# Mutations in an antibody Fv against mouse Stard4

The target is StAR-related lipid transfer protein 4 (Stard4) from Mus musculus.

Target sequence: ASISTKLQNTLIQYHSIKEDEWRVAKKVKDVTVWRKPSEEFNGYLYKAQGVMDDVVNNVIDHIRPGPWRLDWDRLMTSLDVLEHFEENCCVMRYTTAGQLLNIISPREFVDFSYTVGYEEGLLSCGVSVEWSETRPEFVRGYNHPCGWFCVPLKDSPSQSLLTGYIQTDLRGMIPQSAVDTAMASTLANFYSDLRKGLR

Starting Fv, numbered sequentially along each chain: VH: QVQLQESGPGLVKPSQTLSLTCTVSGYSISSGYYWGWIRQHPGKGLEWIGSIYHSGDTYYNPSLKSLVTISADTSKNQFSLKLSSVTAADTAVYYCAREVDYYDSEGYMDVWGQGTTVTVSS VL: DIQMTQSPSSVSASVGDRVTITCKASQGINSYLAWYQQKPGKAPEPLIYAASYLQSGVPSRFSGSGSGTDFTLTISSLQPEDFATYYCQQSYDTPYTFGQGTKLEIK

The predicted pose of the binder on its target:
Amino acid sequence: ASISTKLQNTLIQYHSIKEDEWRVAKKVKDVTVWRKPSEEFNGYLYKAQGVMDDVVNNVIDHIRPGPWRLDWDRLMTSLDVLEHFEENCCVMRYTTAGQLLNIISPREFVDFSYTVGYEEGLLSCGVSVEWSETRPEFVRGYNHPCGWFCVPLKDSPSQSLLTGYIQTDLRGMIPQSAVDTAMASTLANFYSDLRKGLR
Amino acid sequence: QVQLQESGPGLVKPSQTLSLTCTVSGYSISSGYYWGWIRQHPGKGLEWIGSIYHSGDTYYNPSLKSLVTISADTSKNQFSLKLSSVTAADTAVYYCAREVDYYDSEGYMDVWGQGTTVTVSS
Amino acid sequence: DIQMTQSPSSVSASVGDRVTITCKASQGINSYLAWYQQKPGKAPEPLIYAASYLQSGVPSRFSGSGSGTDFTLTISSLQPEDFATYYCQQSYDTPYTFGQGTKLEIK
Repeated sequence: ASISTKLQNTLIQYHSIKEDEWRVAKKVKDVTVWRKPSEEFNGYLYKAQGVMDDVVNNVIDHIRPGPWRLDWDRLMTSLDVLEHFEENCCVMRYTTAGQLLNIISPREFVDFSYTVGYEEGLLSCGVSVEWSETRPEFVRGYNHPCGWFCVPLKDSPSQSLLTGYIQTDLRGMIPQSAVDTAMASTLANFYSDLRKGLR
Repeated sequence: QVQLQESGPGLVKPSQTLSLTCTVSGYSISSGYYWGWIRQHPGKGLEWIGSIYHSGDTYYNPSLKSLVTISADTSKNQFSLKLSSVTAADTAVYYCAREVDYYDSEGYMDVWGQGTTVTVSS
Repeated sequence: DIQMTQSPSSVSASVGDRVTITCKASQGINSYLAWYQQKPGKAPEPLIYAASYLQSGVPSRFSGSGSGTDFTLTISSLQPEDFATYYCQQSYDTPYTFGQGTKLEIK
């Protein structure tokens, strides 16, 4: 309750950040990725935005914890729901593949996930939580408040606008330039992978 | 050891369709990576044509988009290039290449074929 | 399209020399840059990815640096087998584009 409300309000605040505070980090396949320094950790808050050729509910259902995520998300290697509170919130543990030809070794995350209405669409957001169990094959990363806003596209109700805010501390001893390259590229290509998964 | 080998006709007449095939050995194209085509014009640099993921997801150089088709045949472990309405400007050495996944280094070609020369001449 | 401009177009150097080749992008590309080596009659060979990381099997005399618009490939002690043409390539945005090449000639 308190965590979900604070998380939601934080994402709405990010969604209000003015355009001139953002710098373009990558632009590919009709997706733009921006970034600005994070206020949560020594790193960047990333923003991505692109149009999806599907309705809000189906887009968000493929992003939030559920049966579809591993079918299309090529970076995510496993997903387990550890605690289920309600239909719209849970604690999940997921893992990611190595990145930058294994300069970034596989990571795991334990996140609180919360999905809620936003305007005429949905917001699916998350933040990492403490979880004592660790596994030696993974580095435990930390997601600071993050999420995806999805709203119907005006004048095109079969389409939606998907906007993401991501700030991930990968932890470990990774050069910042490697992190920046991996994060921006992954976020940009998230859209093309998701589009394949929606068919 | 991953190897890529281009095949196809070396001479094509103007206005015809150029068709090339890349045969991959030592790795299944259905297991990952993007698979790309790059060409090198005589005395000039390299030009990326496009890339395909085995699921059929493709992306192309916009300058060639209306003329190019890249496809994959996972049962033969091959991917192919078709370029329609060719002109003398399409004369080049054509390479197929393996493009690493975007989370590794997007657009980076870590394995190349030997190349095949295609001449467009009447 | 992002233009990639290499300098110099050619360079002559002796075995043991330090050689520097530059690549300049027409706009900021962060670190989305690769380097390739191409010997006459052969396909390009991967050398460096993400501006500064060596491909497996590439000798340590090769190094890459830079970010934004200005990038450098350095060979710290030139060897006879380094005679080749070198290309940079950006992957910041599609289409991926290559520099025009730098031909390295051994004296």

All structures and binding effects here are computed predictions, and experiments might show otherwise.

## Heavy-chain D104W and light-chain D93S

Heavy-chain Asp104 hydrogen-bonds to the backbone of target Leu100 and Leu101, while light-chain Asp93 rests against target Lys27. With D104W and D93S, the Fv is predicted to be a far stronger binder than the starting design and becomes the incumbent, the best design so far and the base for further mutation.

Trp104 lies against target Gln99 and Leu100, Ser93 keeps the lysine contact, and heavy-chain Glu99 gains a salt bridge to target Lys29. Burial of the indole may help, but either mutation could be responsible.

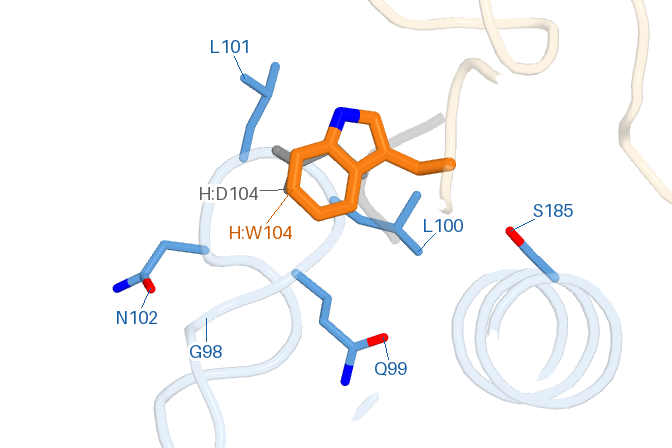
Heavy-chain D104W beside target Gln99, Leu100 and Leu101, with the old side chain gray, the new one orange and target residues blue. These views use one predicted model apiece and draw its polar contacts as dashes; only those that persist from model to model count as bonds in the text.

## Heavy-chain Y59E and Y103S

Heavy-chain Tyr59 contacts target Lys29 and Asp30, and heavy-chain Tyr103 contacts target Leu75, Thr186 and Asn189. Predicted binding after Y59E and Y103S is far worse than the incumbent's, and both are dropped. No reliable pose emerges, so lost aromatic packing is only a possible cause.

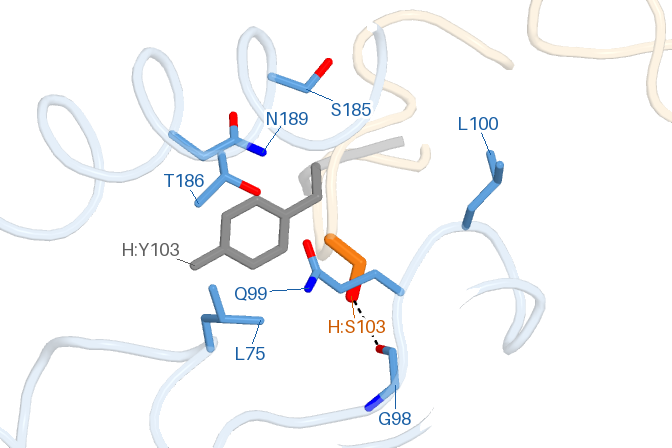
Heavy-chain Y103S with target Leu75, Thr186 and Asn189.

## Heavy-chain D57S and Y103L

Heavy-chain Asp57 pairs with target Arg199 but lies near the like charge of target Asp53. Heavy-chain Tyr103 supplements its packing with a hydrogen bond to the target's Leu75 backbone. Grafting D57S and Y103L onto the incumbent improves its modelled grip, and both carry forward.

Ser57 makes no stable contact, and Leu103 meets target Gln99 and Asn189. Relief of charge repulsion may contribute.

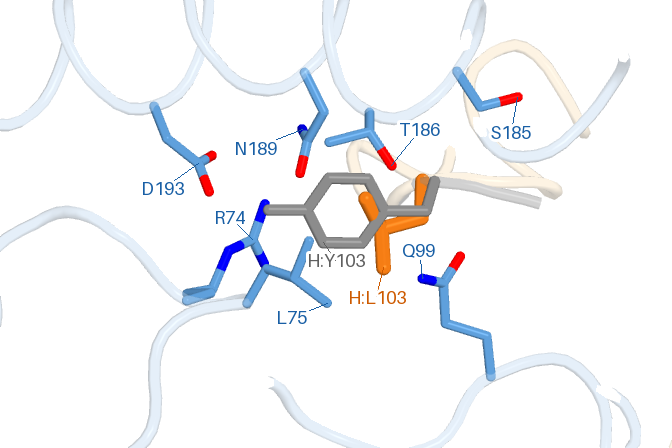
Heavy-chain Y103L among target Leu75, Gln99 and Asn189.

## Heavy-chain L103Y and W104Y

Heavy-chain Leu103 touches target Gln99 and Asn189, and heavy-chain Trp104 touches target Gln99 and Leu100. The double-tyrosine variant is predicted to engage the target less strongly than the incumbent and is set aside.

Tyr103 reaches target Arg74, Leu75, Thr186 and Asn189, while Tyr104 keeps only target Leu100. Losing the glutamine contacts may matter, as may a lost hydrogen bond from the heavy-chain Asp101 backbone to target Asn189.

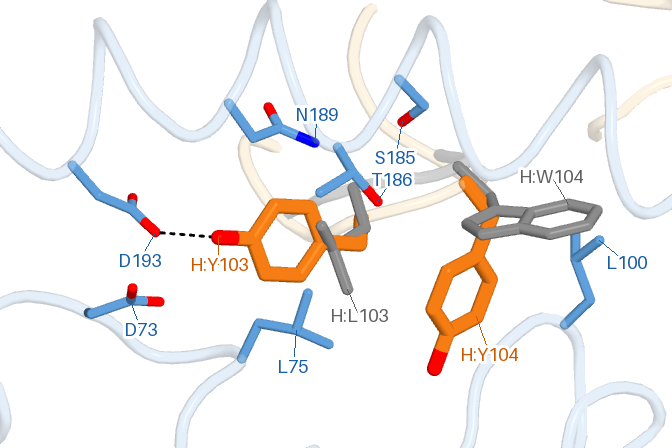
Heavy-chain L103Y and W104Y near target Leu75, Leu100 and Asn189.

## Light-chain Y92W

Light-chain Tyr92 runs along the target from Val24 to Lys27. The Y92W variant is expected to be about as effective a binder as the incumbent, which stays.

Trp92 spans target Ala25, Lys26 and Ala184 but gives up target Val24 and Lys27. The new helix contact may simply offset what is lost along the strand.

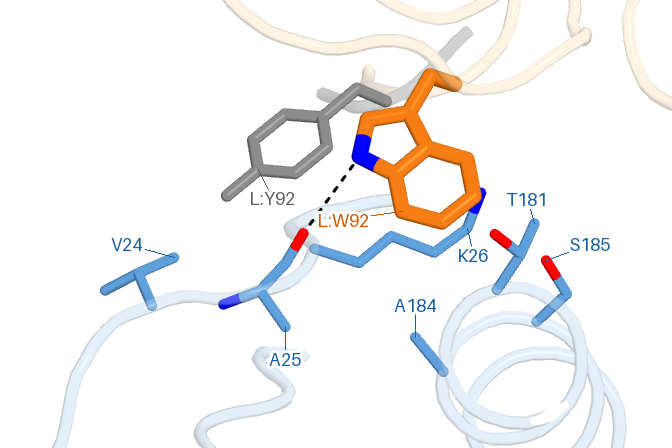
Light-chain Y92W beside target Ala25, Lys26 and Ala184.

## Heavy-chain V100P, L103Y and W104D

Heavy-chain Val100 has no stable target contact, whereas heavy-chain Leu103 and Trp104 together cover target Gln99, Leu100 and Asn189. Computed binding after these mutations is worse than the incumbent's, and none is kept.

Pro100 stays off the target, Tyr103 meets target Leu75 and Thr186, and Asp104 touches target Leu100. Heavy-chain Asp101 loses a hydrogen bond to target Arg74 and a salt bridge to target Lys196, suggesting an unfavorable shift of the CDR-H3 loop.

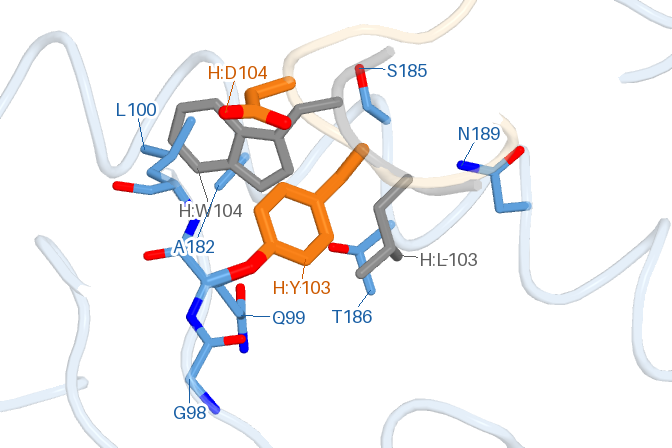
Heavy-chain L103Y and W104D near target Gln99, Leu100 and Thr186.

## Heavy-chain S57N and light-chain S93T

Heavy-chain Ser57 lacks a steady partner, and light-chain Ser93 touches target Lys27 and hydrogen-bonds to its backbone. Adding S57N and S93T greatly loosens the predicted grip, so the incumbent stands.

Asn57 grazes target Arg199, and Thr93 keeps the hydrogen bond. Light-chain Tyr32 loses its hold on target Thr181, but the contacts do not clearly explain so large a decline.

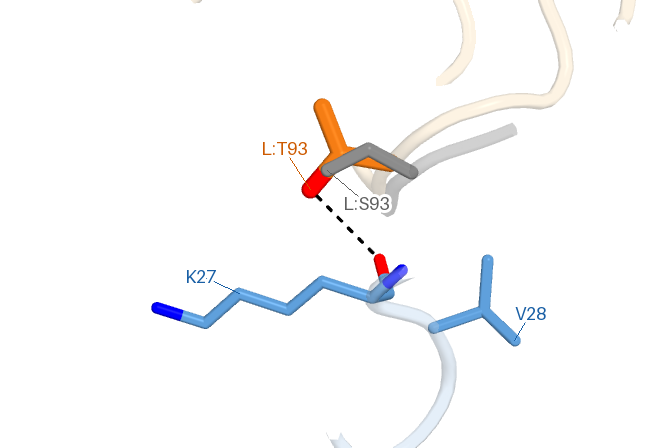
Light-chain S93T beside target Lys27 and Val28.

## Heavy-chain Y102E and L103Y

Heavy-chain Tyr102 leans on target Arg74, and heavy-chain Leu103 on target Gln99 and Asn189. The variant with Y102E and L103Y is predicted to engage the target slightly more strongly and becomes the incumbent.

Glu102 makes only glancing contact. Tyr103 sits against target Leu75, Thr186 and Asn189 and hydrogen-bonds to target Asp193. That bond, unavailable to a leucine side chain, may help, as may removing the neighboring ring.

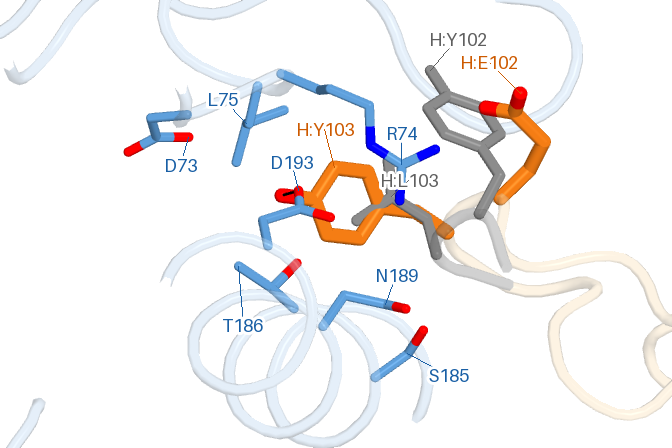
Heavy-chain Y102E and L103Y with target Arg74, Asn189 and Asp193.

## Heavy-chain E102Y, W104E and S105G

Heavy-chain Glu102 brushes target Arg74 and Asn189, and heavy-chain Ser105 has no lasting contact. Heavy-chain Trp104 now nestles among target Leu100, Ile104, Ala178 and Ala182. The triple variant is modelled as a far weaker binder and is discarded.

Glu104 retains only target Leu100, Tyr102 bonds through its backbone to target Asn189, and Gly105 remains unengaged. Lost nonpolar packing, the restored ring or a more flexible loop could each contribute.

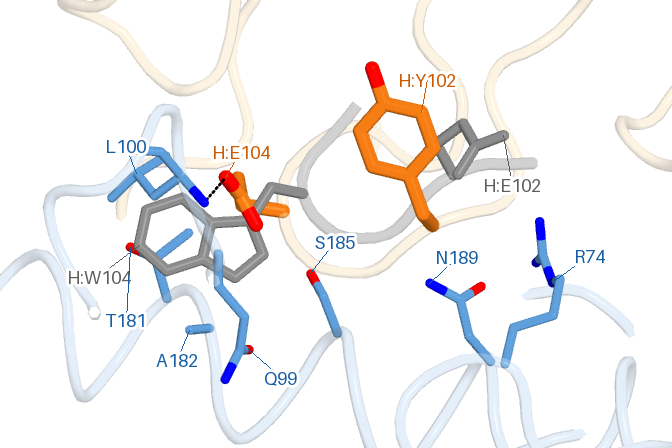
Heavy-chain W104E and E102Y near target Arg74, Leu100 and Ala182.

## Heavy-chain D101E, E102Y and W104D

Heavy-chain Asp101 forms salt bridges with target Arg74 and Lys196. In the same loop, Glu102 has marginal contacts and Trp104 covers the nonpolar patch around target Leu100. Predicted binding after these mutations is far worse, leaving the incumbent in place.

Glu101 keeps both bridges but lies near target Asp193, Tyr102 meets target Arg74, Leu75 and Asn189, and Asp104 scarcely reaches the target. The cost may lie in broken links from heavy-chain Tyr103 to target Asp193 and from heavy-chain Glu106 to target Lys26.

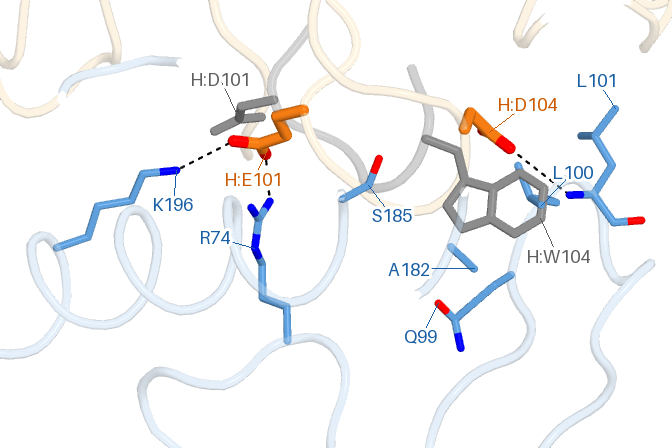
Heavy-chain W104D and D101E with target Arg74, Leu100 and Lys196.

## Heavy-chain E102S and W104D

Heavy-chain Glu102 skims target Arg74 and Asn189, while heavy-chain Trp104 covers the nonpolar patch. Grafting E102S and W104D onto the incumbent improves its computed grip, and both carry forward.

The Ser102 backbone hydrogen-bonds to target Asn189, and Asp104 to the target's Leu100 backbone. Tryptophan is thus dispensable here. The earlier losing variants with an acid at 104 all carry Tyr102, suggesting that a small residue at 102 lets the loop settle better.

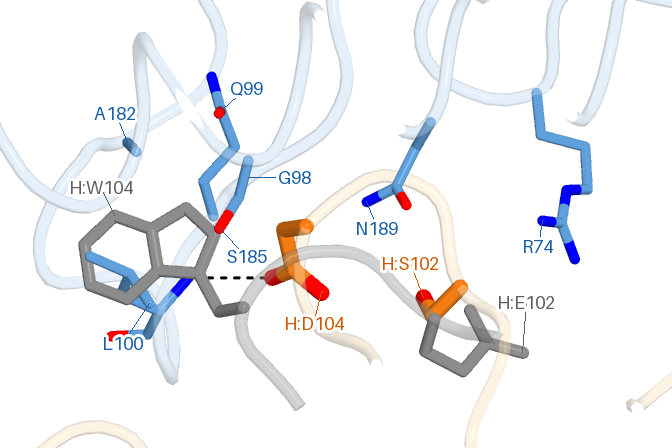
Heavy-chain W104D and E102S near target Gln99, Leu100 and Asn189.

## Heavy-chain S102Y with light-chain N30Y and A50K

Heavy-chain Ser102 bonds to target Asn189, light-chain Asn30 bonds to the target's Ala25 backbone, and light-chain Ala50 grazes target Thr181. This variant is predicted to engage the target far less strongly and is not kept. Its pose is too uncertain to assign contacts or a cause.

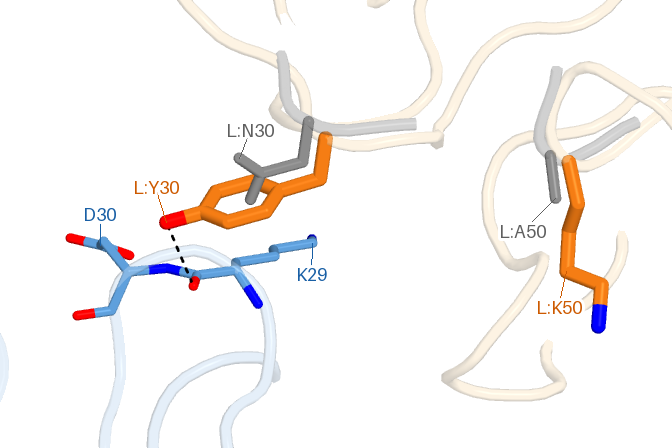
Light-chain N30Y and A50K with target Lys29 and Asp30, the previous binder overlaid on the new pose.

## Heavy-chain S102Y and S105L

Both heavy-chain serines adjoin target Asn189, Ser102 through a backbone hydrogen bond and Ser105 only faintly. With S102Y and S105L, the Fv is expected to be a far weaker binder, so the serines stay.

Leu105 reaches target Leu100, but Tyr102 finds no stable partner and heavy-chain Asp101 loses its backbone bond to target Arg74. The added bulk may displace the loop.

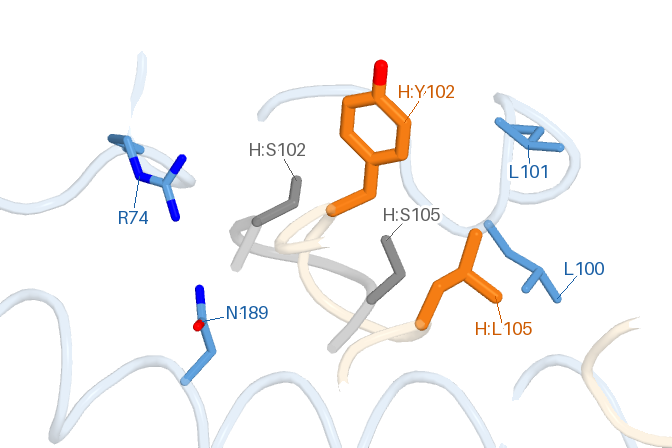
Heavy-chain S102Y and S105L near target Arg74, Leu100 and Asn189.

## Heavy-chain S102Y, M109F and V111Y

Heavy-chain Ser102 bonds to target Asn189, while heavy-chain Met109 and Val111 have no regular target contact. Modelled binding after these mutations is slightly worse, and the incumbent remains.

Tyr102 preserves the backbone bond, and neither Phe109 nor Tyr111 engages the target. The small cost appears indirect, perhaps involving heavy-chain Tyr103 parting from target Ala97.

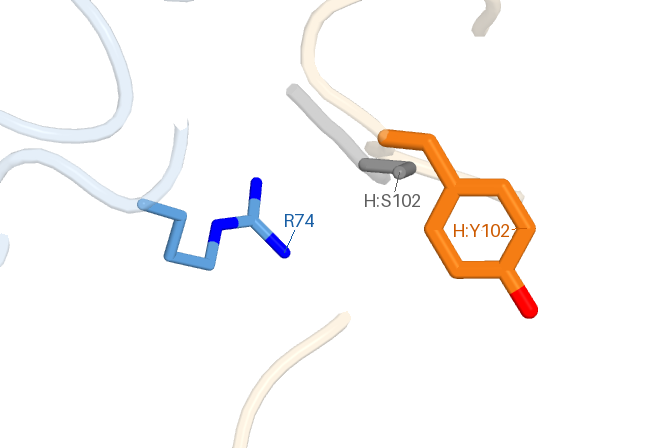
Heavy-chain S102Y beside target Arg74.

## Heavy-chain S57N with light-chain N30Y and S93Y

Heavy-chain Ser57 is unengaged, light-chain Asn30 bonds to target Ala25, and light-chain Ser93 touches target Lys27. Grafting on these mutations slightly loosens the predicted grip, and the variant is set aside.

Asn57 meets target Arg195, Tyr30 moves to target Asp180 and Thr181, and Tyr93 keeps the lysine contact. Lost heavy-chain hydrogen bonds to target Ser192 and Asn189 may outweigh the added packing.

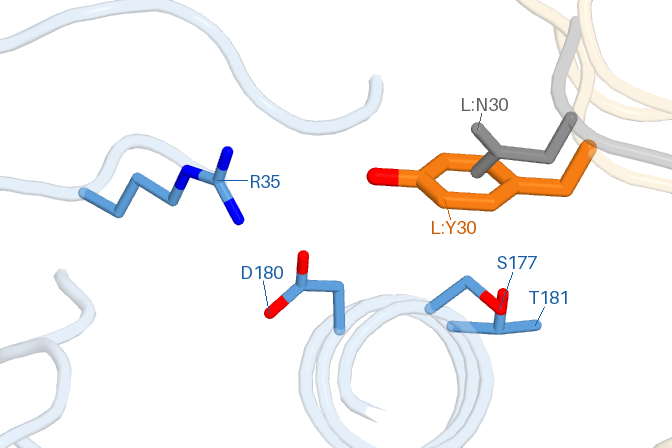
Light-chain N30Y with target Asp180 and Thr181, the previous binder overlaid on the new pose.

## Heavy-chain S102Y with light-chain S31Y and Y53L

Heavy-chain Ser102 bonds to target Asn189, light-chain Ser31 brushes target Thr181, and light-chain Tyr53 covers target Leu100 and Leu101. The variant is computed to engage the target far less strongly and is dropped.

Tyr31 gains target Ser177 and Thr181, but Leu53 loses contact and Tyr102 makes little. Losing both the ring against the target leucines and the backbone bond is a plausible cause.

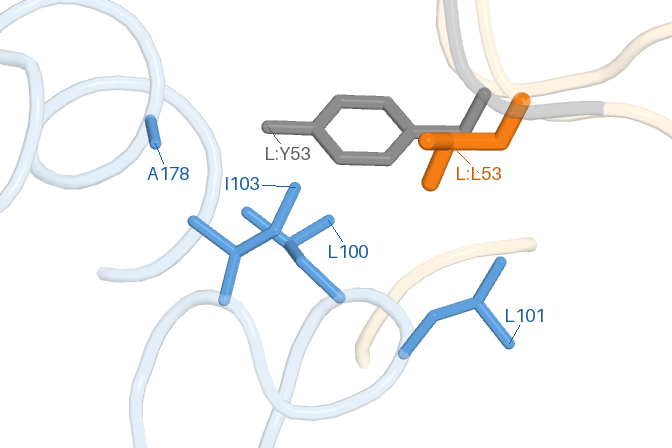
Light-chain Y53L near target Leu100, Leu101 and Ile103.

## Light-chain N30Y, Y92W and S93Y

Light-chain Asn30, Tyr92 and Ser93 all contact the target stretch from Val24 to Lys27. With N30Y, Y92W and S93Y, the Fv is predicted to be a stronger binder and becomes the incumbent.

Tyr30 lies on target Asp180 and Thr181, and Tyr93 on target Lys26 and Lys27. Trp92 links the target strand at Ala25 and Lys26 to the helix at Thr181, Ala184 and Ser185. Since neither Y92W alone nor the two tyrosines alongside heavy-chain S57N gives a gain, the rings may work cooperatively.

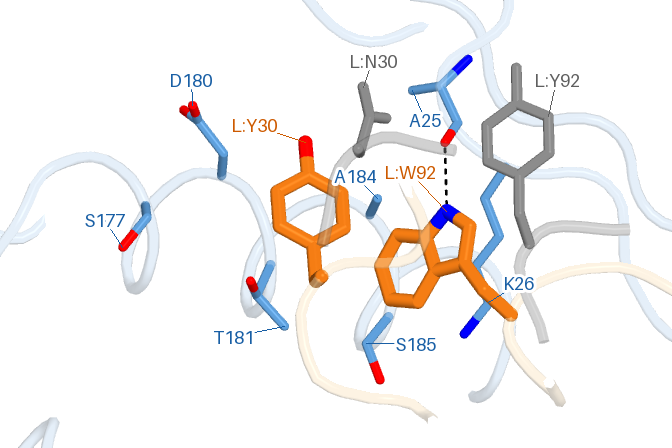
Light-chain Y92W and N30Y with target Lys26, Asp180, Thr181 and Ala184.

## Heavy-chain S57N with light-chain K24R and G28D

Heavy-chain Ser57 just reaches target Arg195, and light-chain Lys24 and Gly28 make no stable contact. Predicted binding after these mutations is on par with that of the incumbent, which is retained.

Asn57 only skims target Arg195 and Lys196, and both light-chain positions stay unengaged, consistent with peripheral roles.

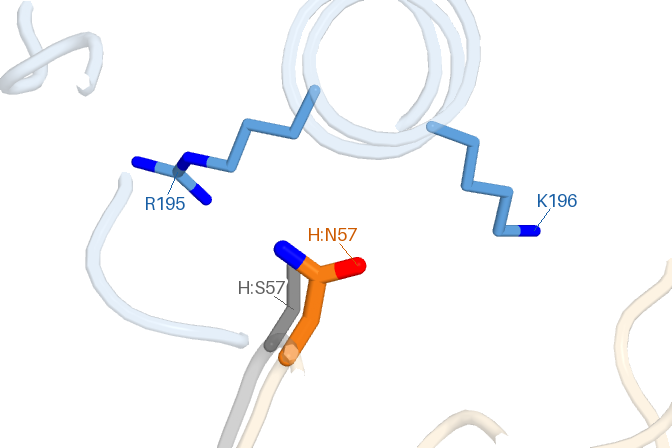
Heavy-chain S57N beside target Arg195 and Lys196.

## Heavy-chain Y103L with light-chain S91V and Y93V

Heavy-chain Tyr103 contacts target Arg74, Leu75 and the helix from Ser185 to Asp193. Light-chain Ser91 grazes target Val28, and light-chain Tyr93 covers target Lys26 and Lys27. Grafting on these mutations leaves the modelled grip essentially unchanged, and none is adopted.

Leu103 keeps target Arg74 and Leu75, Val93 keeps target Lys27, and Val91 is unengaged. The contacts do not explain why the losses cost so little.

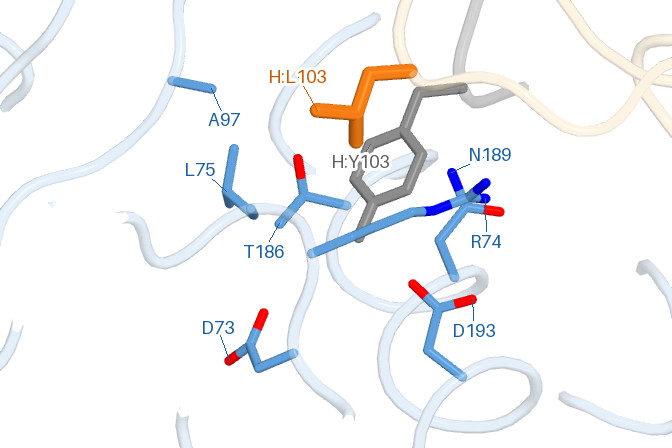
Heavy-chain Y103L among target Arg74, Leu75, Asn189 and Asp193.

## The resulting design and what the predictions favor

The best design, predicted to bind far better than the start, carries heavy-chain D57S and Y102S with light-chain N30Y, Y92W and D93Y.

Final Fv: VH: QVQLQESGPGLVKPSQTLSLTCTVSGYSISSGYYWGWIRQHPGKGLEWIGSIYHSGSTYYNPSLKSLVTISADTSKNQFSLKLSSVTAADTAVYYCAREVDSYDSEGYMDVWGQGTTVTVSS VL: DIQMTQSPSSVSASVGDRVTITCKASQGIYSYLAWYQQKPGKAPEPLIYAASYLQSGVPSRFSGSGSGTDFTLTISSLQPEDFATYYCQQSWYTPYTFGQGTKLEIK

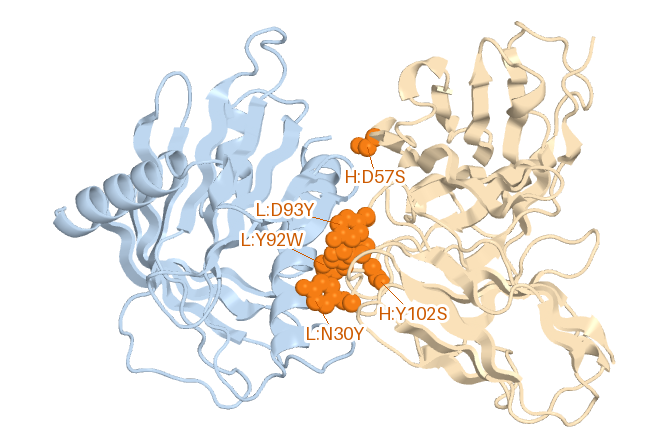
The final complex, with the target pale blue, the binder pale orange and side chains that differ from the start as orange spheres.

The predictions favor an acidic CDR-H3 facing the target's basic residues. Heavy-chain Glu99 pairs with target Lys29, heavy-chain Asp101 with target Arg74 and Lys196, and heavy-chain Glu106 with target Lys26. Heavy-chain position 103 accepts tyrosine or leucine against target Arg74 and Leu75. Position 102 of that loop does best with serine, alongside which aspartate at 104 can bond to the target's Leu100 backbone.

On the light chain, the predictions favor aromatic residues together at 30, 92 and 93, covering the target's Ala25 to Lys27 strand and Asp180 to Ser185 helix, although the ring at 93 appears replaceable. Light-chain Tyr53 against target Leu101 and heavy-chain Tyr59 against target Lys29 and Asp30 also seem worth preserving.

The most consistent thing to avoid is tyrosine at heavy-chain 102: every variant restoring it is predicted to bind worse, usually by far, though it is never the only mutation. Combinations that strip several interface rings in favor of polar residues, or that disturb heavy-chain Asp101, are also disfavored.